A nanobody on the strands and loops of an actinomycete protein

The surface covered by this nanobody ran along a strand near the start of the target chain and across several neighbouring loops, mixing hydrophobic side chains with exposed arginines. The target was a secreted protein from Actinomycetes, possibly a single domain of it.

Target sequence: MTRLVNLAPVGRSGQPARGWTVDGHDDDPDAPIDCGDTSRADPSPAAVSGDIYYCSPSAAGADACWPTPQARRMLCLRDPYSATLAALTAQSLVARVSPPRNPVPLGLDLANGDRCRLRDGGAWGSPQNHPDYVGYYSCGPRDIVWAPQNSPTGGIDRTSRRWTVLVGDVTGPLATVPVTTADFVATAP

Starting nanobody: QVQLQESGGGLVQAGGSLRLSCAVSGSTLDDYVVGWYRQAPGKQREFVASIWSGGFTDYRDSVKGRFTISRDNAKNTVYLQMNSLKPEDTAVYYCNALRFITRDTEEEYDYWGQGTQVTVSS

Co-folded model of the target and the binder:
């Protein structure tokens, strides 16, 4: 059965939760991340709590960032499988956001031992024999979760308690693989 | 202790309607994905519909357009409105509540009701 996990690395006051490390090494105030502004901001696609933000650009951005009490300072989770938050400078203060109505996981543990990460801005082409498929998750050096474009579930088949994904590289056959754990993001109590 | 109580099952003629209810006690619905599953004799339990706290709903293809899942947070209850019922919808219907957990949890997170029988006669 697929387990639903909330990664909650940051609390309501903007402080990191116990066990989380903050790393400021990648912060570049001269190239701040874009989390929106006071008129408009987008929630993290993986959020199940309000005020968790999607921040770009692709090289510096993150699919899940939490505001802190310091203006424009964000704590971002770039890797659902690490206990490290990146402290980054945002371009602007941001409007309040509600979580998406249809959140998709940030990370997936698969029954085959793979760990998959939501691919912000990634383009892998299409797999052999499926020219209409696009990639949703990176599961290793070559393996990708594939599904038709505009999947409302991030390429995950959720028609059973044991969620499945279609996985393979662009040249190989695709296999249906169960999801053992799906990681979403929330704010710590 | 989280507990789920189904009700609203029964016998109905083909083309008829039923509304199933799943009352949740011991917690609020905020941290749960609530769903309906069904099991006919000799078959595996299958997904019917689910609803997330943010309002997202998902359906098995064979019930899409006929069944509607909804929630009433004030009553801590999830409903399955079943319209245009067919004999193949005959099953025991189970409510399920799946709690979001932390990675290292040792607590229970997957709760099932006792089931309610739905029988659709031709």
């Amino acid at each position: 059965m697929t387990r639903l996990v909330n990664l909650a690395p940051v609390g309501r006051s903007g402080q990191p939760a116990r066990g989380w490390t903050v790393d400021g090494h990648d912060d570049d105030p001269d190239a701040p991340i874009d989390c929106g502004d006071t008129s408009r901001a987008d929630p993290s696609p993986a959020a199940v709590s309000g005020d968790i933000y999607y921040c770009s650009p692709s090289a510096a951005g993150a699919d899940a960032c939490w505001p802190t009490p310091q203006a424009r300072r964000m704590l971002c989770l770039r890797d659902p499988y690490s206990a490290t938050l990146a402290a980054l400078t945002a371009q602007s203060l941001v409007a309040r956001v509600s979580p998406p109505r249809n959140p998709v996981p940030l990370g997936l543990d698969l029954a085959n031992g793979d760990r998959c990460r939501l691919r912000d801005g990634g383009a892998w082409g299409s797999p052999q024999n499926h020219p209409d498929y696009v990639g949703y998750y990176s599961c290793g050096p070559r393996d990708i979760v594939w599904a038709p474009q505009n999947s409302p579930t991030g390429g995950i088949d959720r028609t059973s308690r044991r969620w499945t994904v279609l996985v393979g590289d662009v040249t190989g056959p695709l296999a249906t693989v169960p999801v053992t754990t799906a990681d979403f993001v929330a704010t710590a109590p | 202790q989280v507990q789920l109580q189904e009700s609203g099952g029964g016998l109905v003629q083909a083309g008829g309607s039923l509304r199933l209810s799943c009352a949740v006690s011991g917690s609020t619905l905020d941290d749960y994905v609530v769903g309906w599953y069904r099991q006919a004799p000799g078959k595996q339990r299958e997904f019917v519909a689910s609803i997330w706290s943010g309002g997202f709903t998902d359906y098995r293809d064979s019930v899409k357009g006929r069944f509607t899942i909804s929630r009433d947070n004030a009553k801590n209850t999830v409903y399955l409105q079943m319209n245009s019922l067919k004999p193949e919808d005959t099953a025991v219907y189970y409510c399920n509540a799946l709690r979001f957990i932390t990675r290292d949890t040792e607590e229970e997170y997957d709760y099932w009701g006792q089931g309610t029988q739905v029988t659709v006669s031709s």

Every structure and every verdict on binding here came from computation, not from experiment. Residues are numbered sequentially along each chain, without an antibody numbering scheme.

At the start, the binder's CDR3 lay along the target's first strand, with I101 making backbone hydrogen bonds to target L4 and N6. Binder W52 rested against target P103, R158, W163 and F184, while binder Y37, L98, D110 and W112 gathered around target R161. Each round edited the best design so far, called the template.

The first round made F100D in CDR3, and it ranked far worse. The phenylalanine had lain against target L4, N6, V48 and F184, and the variant could not be placed reliably. A short, charged side chain was probably a poor substitute in such a hydrophobic patch.

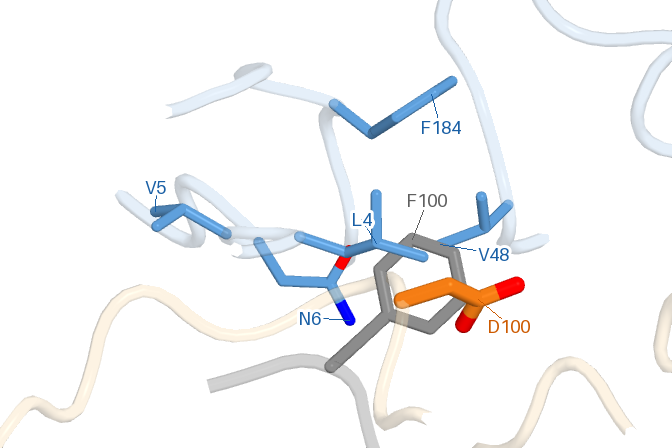
F100D laid onto the earlier design's pose, with the old side chain gray, the new one orange, and target L4, N6, V48 and F184 blue. Here and below, any dashes link polar atoms that lie close in one sampled model; the discussion ignores those that don't recur across predictions.

Round two combined G55Y and F56D in CDR2 and ranked worse. Binder G55 had grazed target R101, and F56 had leaned on target R101 and N102. With no dependable pose, the cost of crowding the glycine position could not be separated from that of losing the ring.

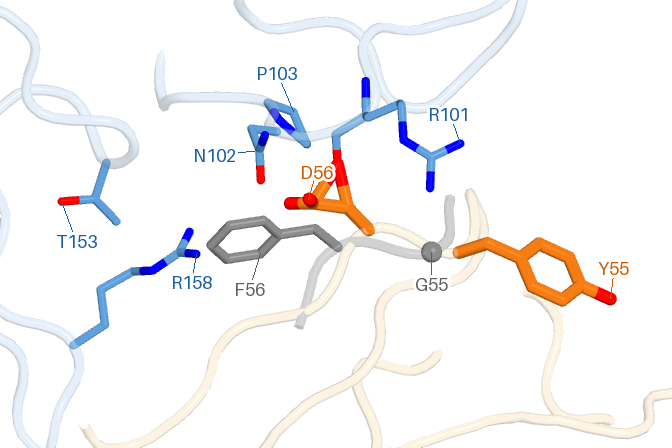
G55Y and F56D beside target R101, N102 and P103.

S53F, also in CDR2, ranked better in round three. The serine had made no lasting contact, whereas the phenylalanine reached target V48, plausibly extending the hydrophobic patch under binder F100. Binder D58 also gained a salt bridge to target R158. S53F was carried forward.

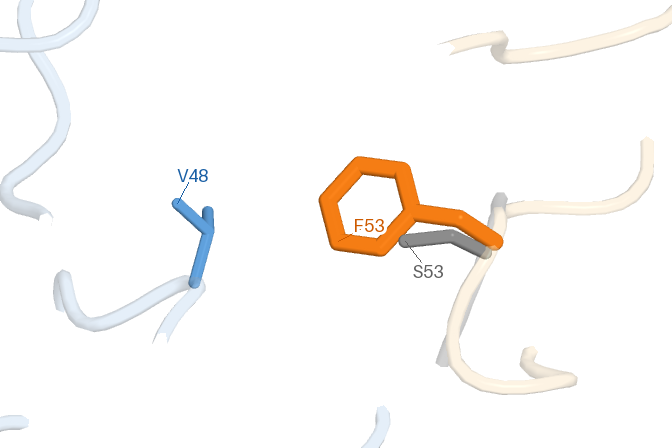
S53F with target V48.

Round four paired F56E with L98F, and the design ranked far worse. The edits took the ring away from target R101 and N102 and enlarged a leucine that had fitted against target L4 and R161. No trustworthy pose emerged, and either edit could have been responsible.

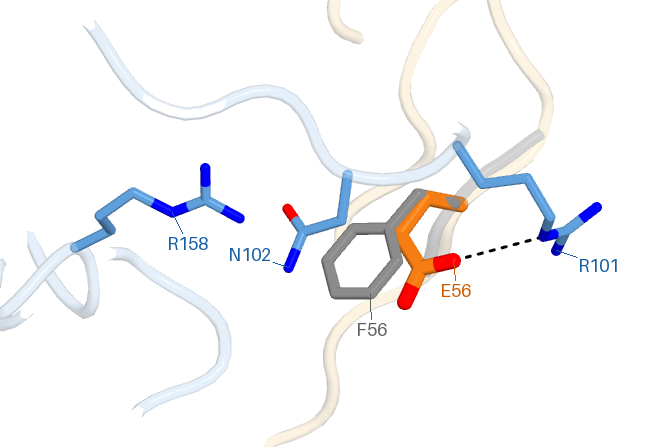
F56E near target R101, N102 and R158.

In round five, D58E ranked better. The glutamate kept the salt bridge to target R158 and also lay against that arginine, suggesting that the extra methylene gave the same charge a more comfortable reach. The template now held S53F and D58E.

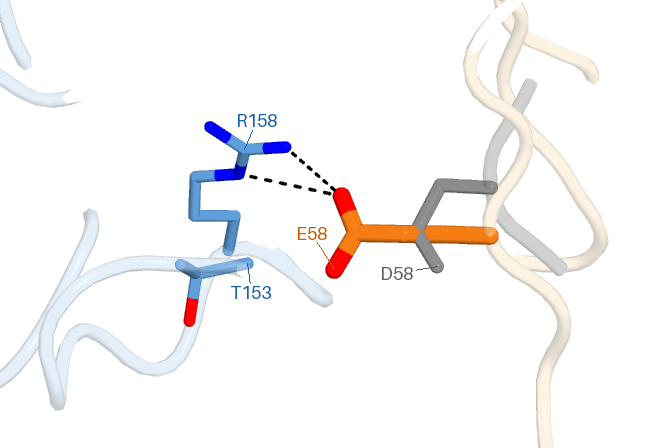
D58E with target T153 and R158.

L98Y and Y109K together ranked far worse in round six. Binder Y98 still touched target L4 and R161, but K109 lost the tyrosine's contact with target R3, which binder E108 took up. Binder R103 also lost a salt bridge to target D109. A lysine near an arginine may have been repelled, though the added bulk at 98 could also have mattered.

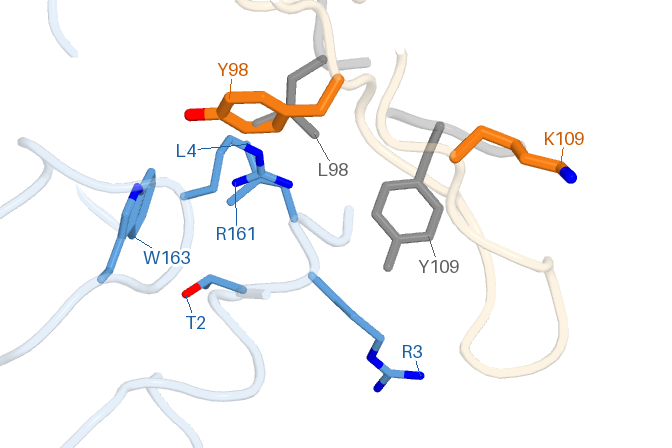
L98Y and Y109K among target R3, L4, R161 and W163.

Round seven tried F100Y, which ranked far worse. Adding just a hydroxyl to the ring that had met target L4, N6, V48 and F184 left the binder without a reliable placement. The site apparently had little tolerance for a polar tip.

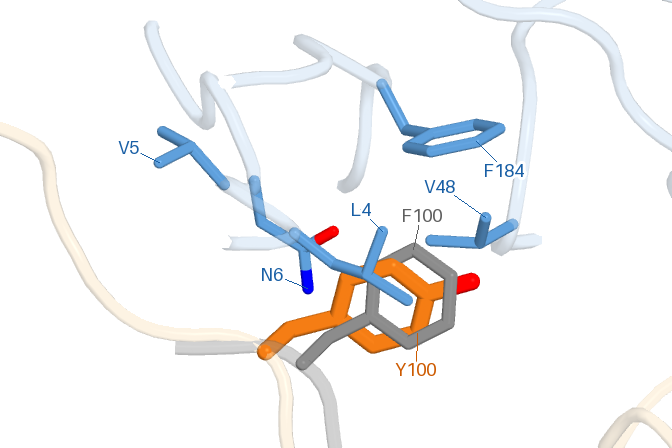
F100Y with target L4, N6, V48 and F184.

F56Q, in round eight, ranked far worse than the template. The phenylalanine had been resting on target N102 and P152; the glutamine lay against target R101 instead, and binder G55 lost its backbone hydrogen bond to that arginine. The ring seemed to help seat the tip of CDR2.

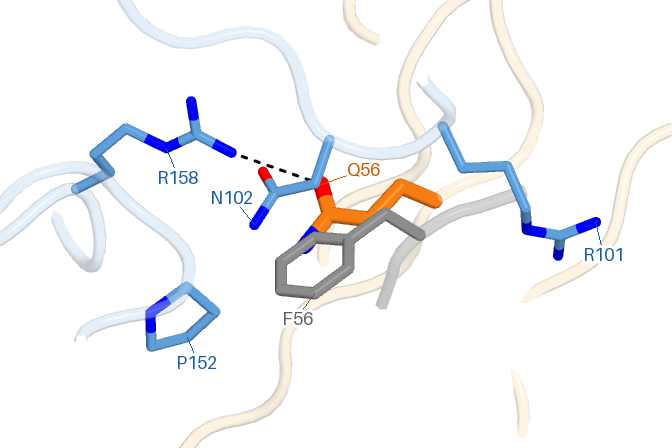
F56Q with target R101, N102 and P152.

Round nine brought G54S, I101V and T105S, and ranked about level with the template. Binder S54 hydrogen-bonded to the backbone of target R101. Binder V101 kept the strand pairing but gave up contact with target V5, and S105 added a backbone hydrogen bond to target R3. Binder R103 traded its salt bridge with target D109 for a hydrogen bond to the backbone of target P80. Gains and losses may have cancelled, and none of the edits was kept.

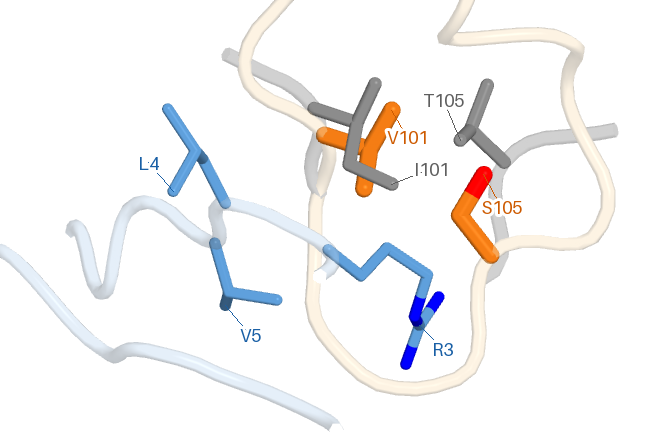
I101V and T105S along target R3, L4 and V5.

With F56L, T102H and Y109F, round ten ranked far worse. The original residues had touched target N102 and P152, V5 (only lightly), and R3, respectively. The variant had no convincing pose, so the cause stayed unclear, although it had again lost the ring at 56.

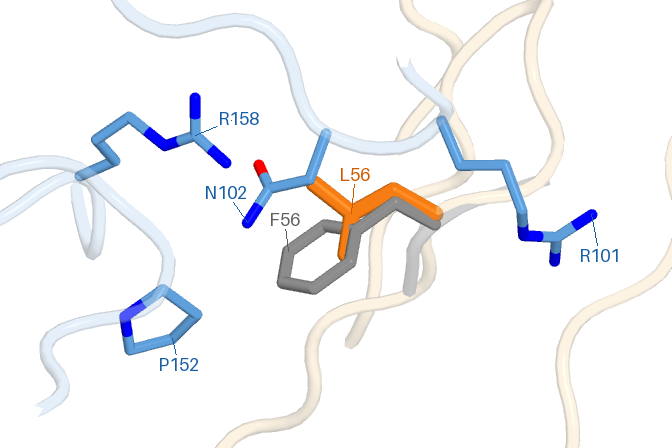
F56L near target R101, N102 and P152.

Round eleven, with G55A, N96Y and Y109H, also ranked far worse. Binder G55 had hydrogen-bonded to target R101 through its backbone, N96 had lain against target R161, and Y109 against target R3. Glycine permits turns that alanine resists, and tyrosine needs more room than asparagine, but without a credible pose these remained guesses.

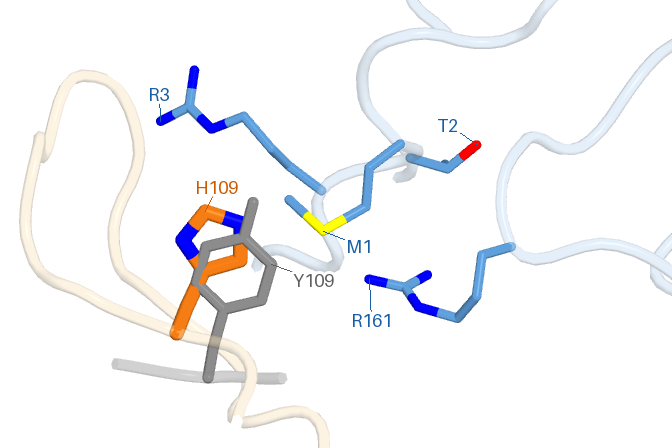
Y109H near target M1, R3 and R161.

F53I and F100Y ranked far worse in round twelve. Binder I53 lost the contact with target V48, and binder W52 came away from target F184. Y100 kept the phenylalanine's neighbours, yet that edit had already ranked far worse alone, so touching the same residues evidently did not ensure an equally good fit.

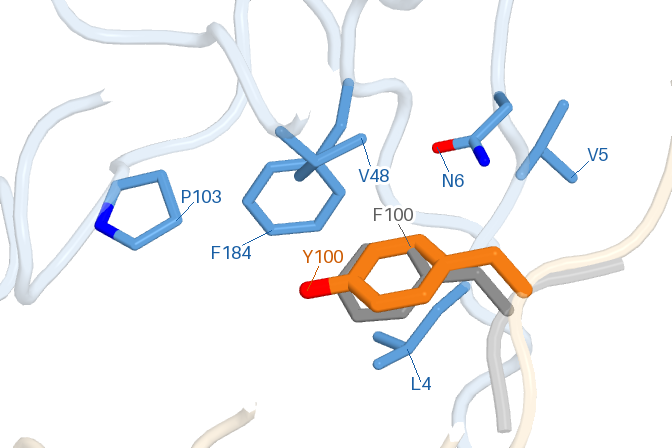
F100Y amid target L4, N6, V48, P103 and F184.

Round thirteen made E58T, F100A and I101Y, and the result ranked far worse. Together they removed the charge facing target R158, stripped the ring from the hydrophobic patch and put a bulky residue into the strand pairing. The binder could not be positioned with confidence, and no single edit could be blamed.

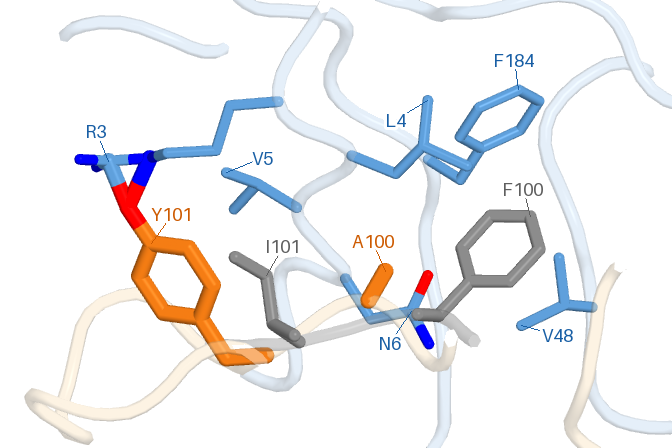
F100A and I101Y beside target R3, L4, V5, N6, V48 and F184.

R103Y left the ranking essentially unchanged in round fourteen. The binder's arginine had formed salt bridges with target D109 and D183. The tyrosine lay against target V5, L7, T181 and D183 and hydrogen-bonded to D183, apparently an even exchange. The template kept its arginine.

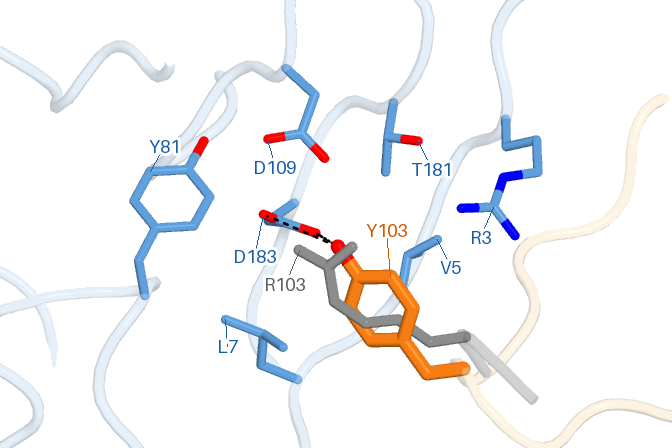
R103Y with target V5, L7, D109, T181 and D183.

Round fifteen combined D31L, I101V and T105S, and ranked better. In CDR1, where the aspartate had made no stable contact, L31 just brushed target V48. As in round nine, binder V101 preserved the strand pairing, S105 bonded through its backbone to target R3, and R103 reached the backbone of target P80. This set had D31L in place of G54S, but no edit was tested alone, and so light a touch hardly explained the difference. All three entered the template.

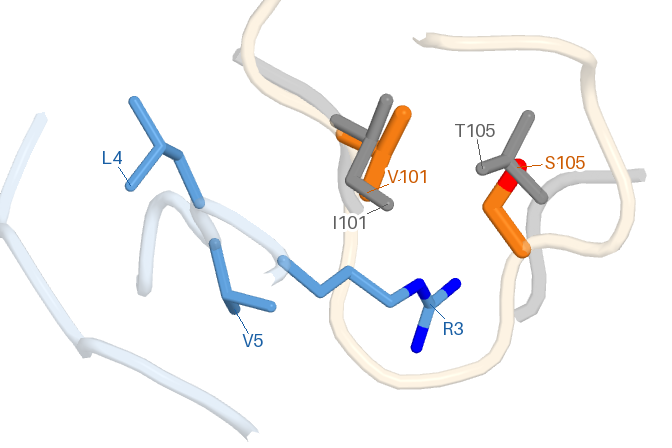
I101V and T105S against target R3, L4 and V5.

In round sixteen, E58Y ranked far worse. The tyrosine hydrogen-bonded to target N102 and R158 and lay against target T153 and R158, but the salt bridge was gone. The negative charge was probably worth more than these added contacts.

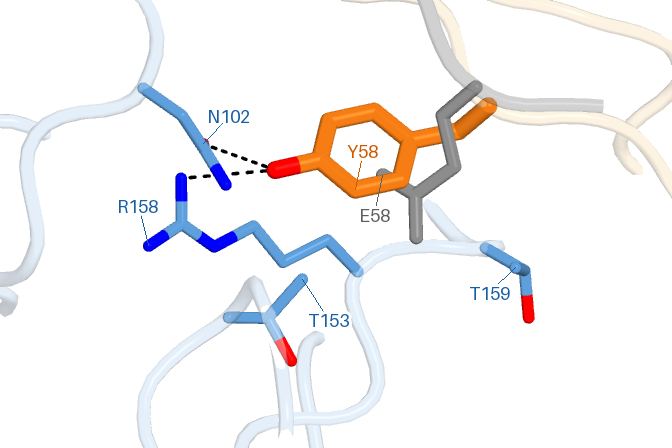
E58Y with target N102, T153 and R158.

V33W with F56Q ranked far worse in round seventeen. Binder V33 had skimmed target L4, whereas the tryptophan met target R161, and Q56 only grazed target N102. Binder Y32 and F53 gained contacts with target L4 and P103, respectively, but the binder lost the G55 hydrogen bond, the E58 salt bridge and the L98 contact with target L4. Since F56Q alone had ranked far worse, the tryptophan's share was uncertain.

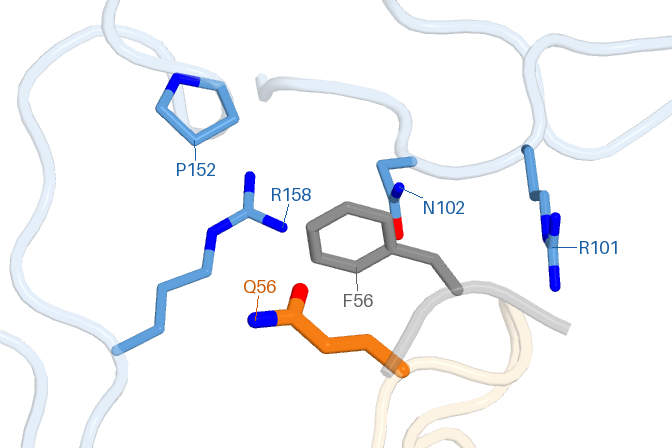
F56Q beside target R101, N102 and R158.

Round eighteen joined F56Y to Y109D and ranked better. Binder Y56 kept an aromatic ring on target N102 and also reached target R101. Binder D109 replaced the tyrosine's contacts with target M1 and R3 by a salt bridge to R3. Both changes made chemical sense, though neither was isolated, and both were kept.

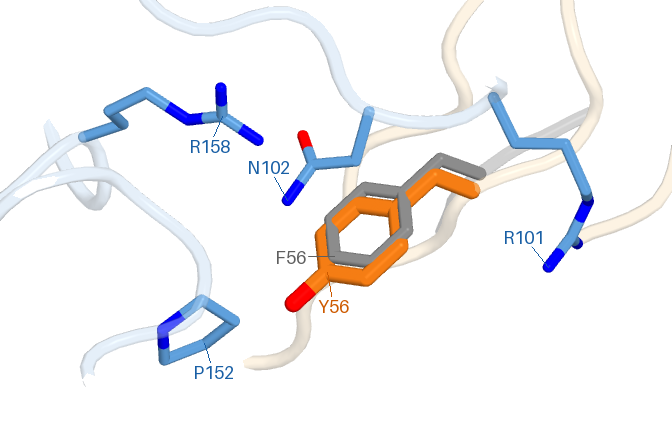
F56Y with target R101, N102 and P152.

That design was the best overall. It carried D31L, S53F, F56Y, D58E, I101V, T105S and Y109D, ranked far better than the start, and had a confidently predicted interface.

Final nanobody: QVQLQESGGGLVQAGGSLRLSCAVSGSTLDLYVVGWYRQAPGKQREFVASIWFGGYTEYRDSVKGRFTISRDNAKNTVYLQMNSLKPEDTAVYYCNALRFVTRDSEEEDDYWGQGTQVTVSS

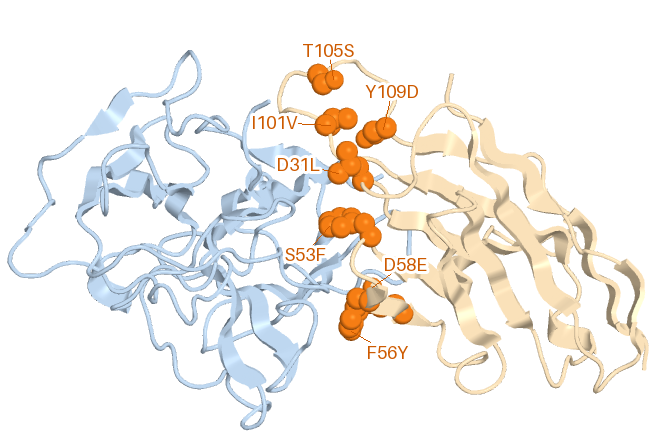
The final complex, with the target pale blue, the binder pale orange and the side chains that differ from the start as orange spheres.

For this target, the predictions favored a hydrophobic centre: binder F100 on target L4, V48 and F184, with F53 and W52 alongside and L98 against target L4 and R161. Next to it, either isoleucine or valine at binder 101 maintained the backbone pairing with target L4 and N6. They also favored an aromatic ring at binder 56, by target R101 and N102, and acids facing the target's arginines, with binder E58 at R158, D109 at R3 and D110 at R161. Of those acids, only E58 was tested by single edits. Binder 103 accepted arginine or tyrosine.

The predictions argued against a charge or even a hydroxyl at binder 100, and against giving up the ring at 56 or the acid at 58. Larger residues at binder 55 and 98 and a lysine at 109 also appeared only in designs that ranked worse, but always alongside other edits, which made those warnings less certain.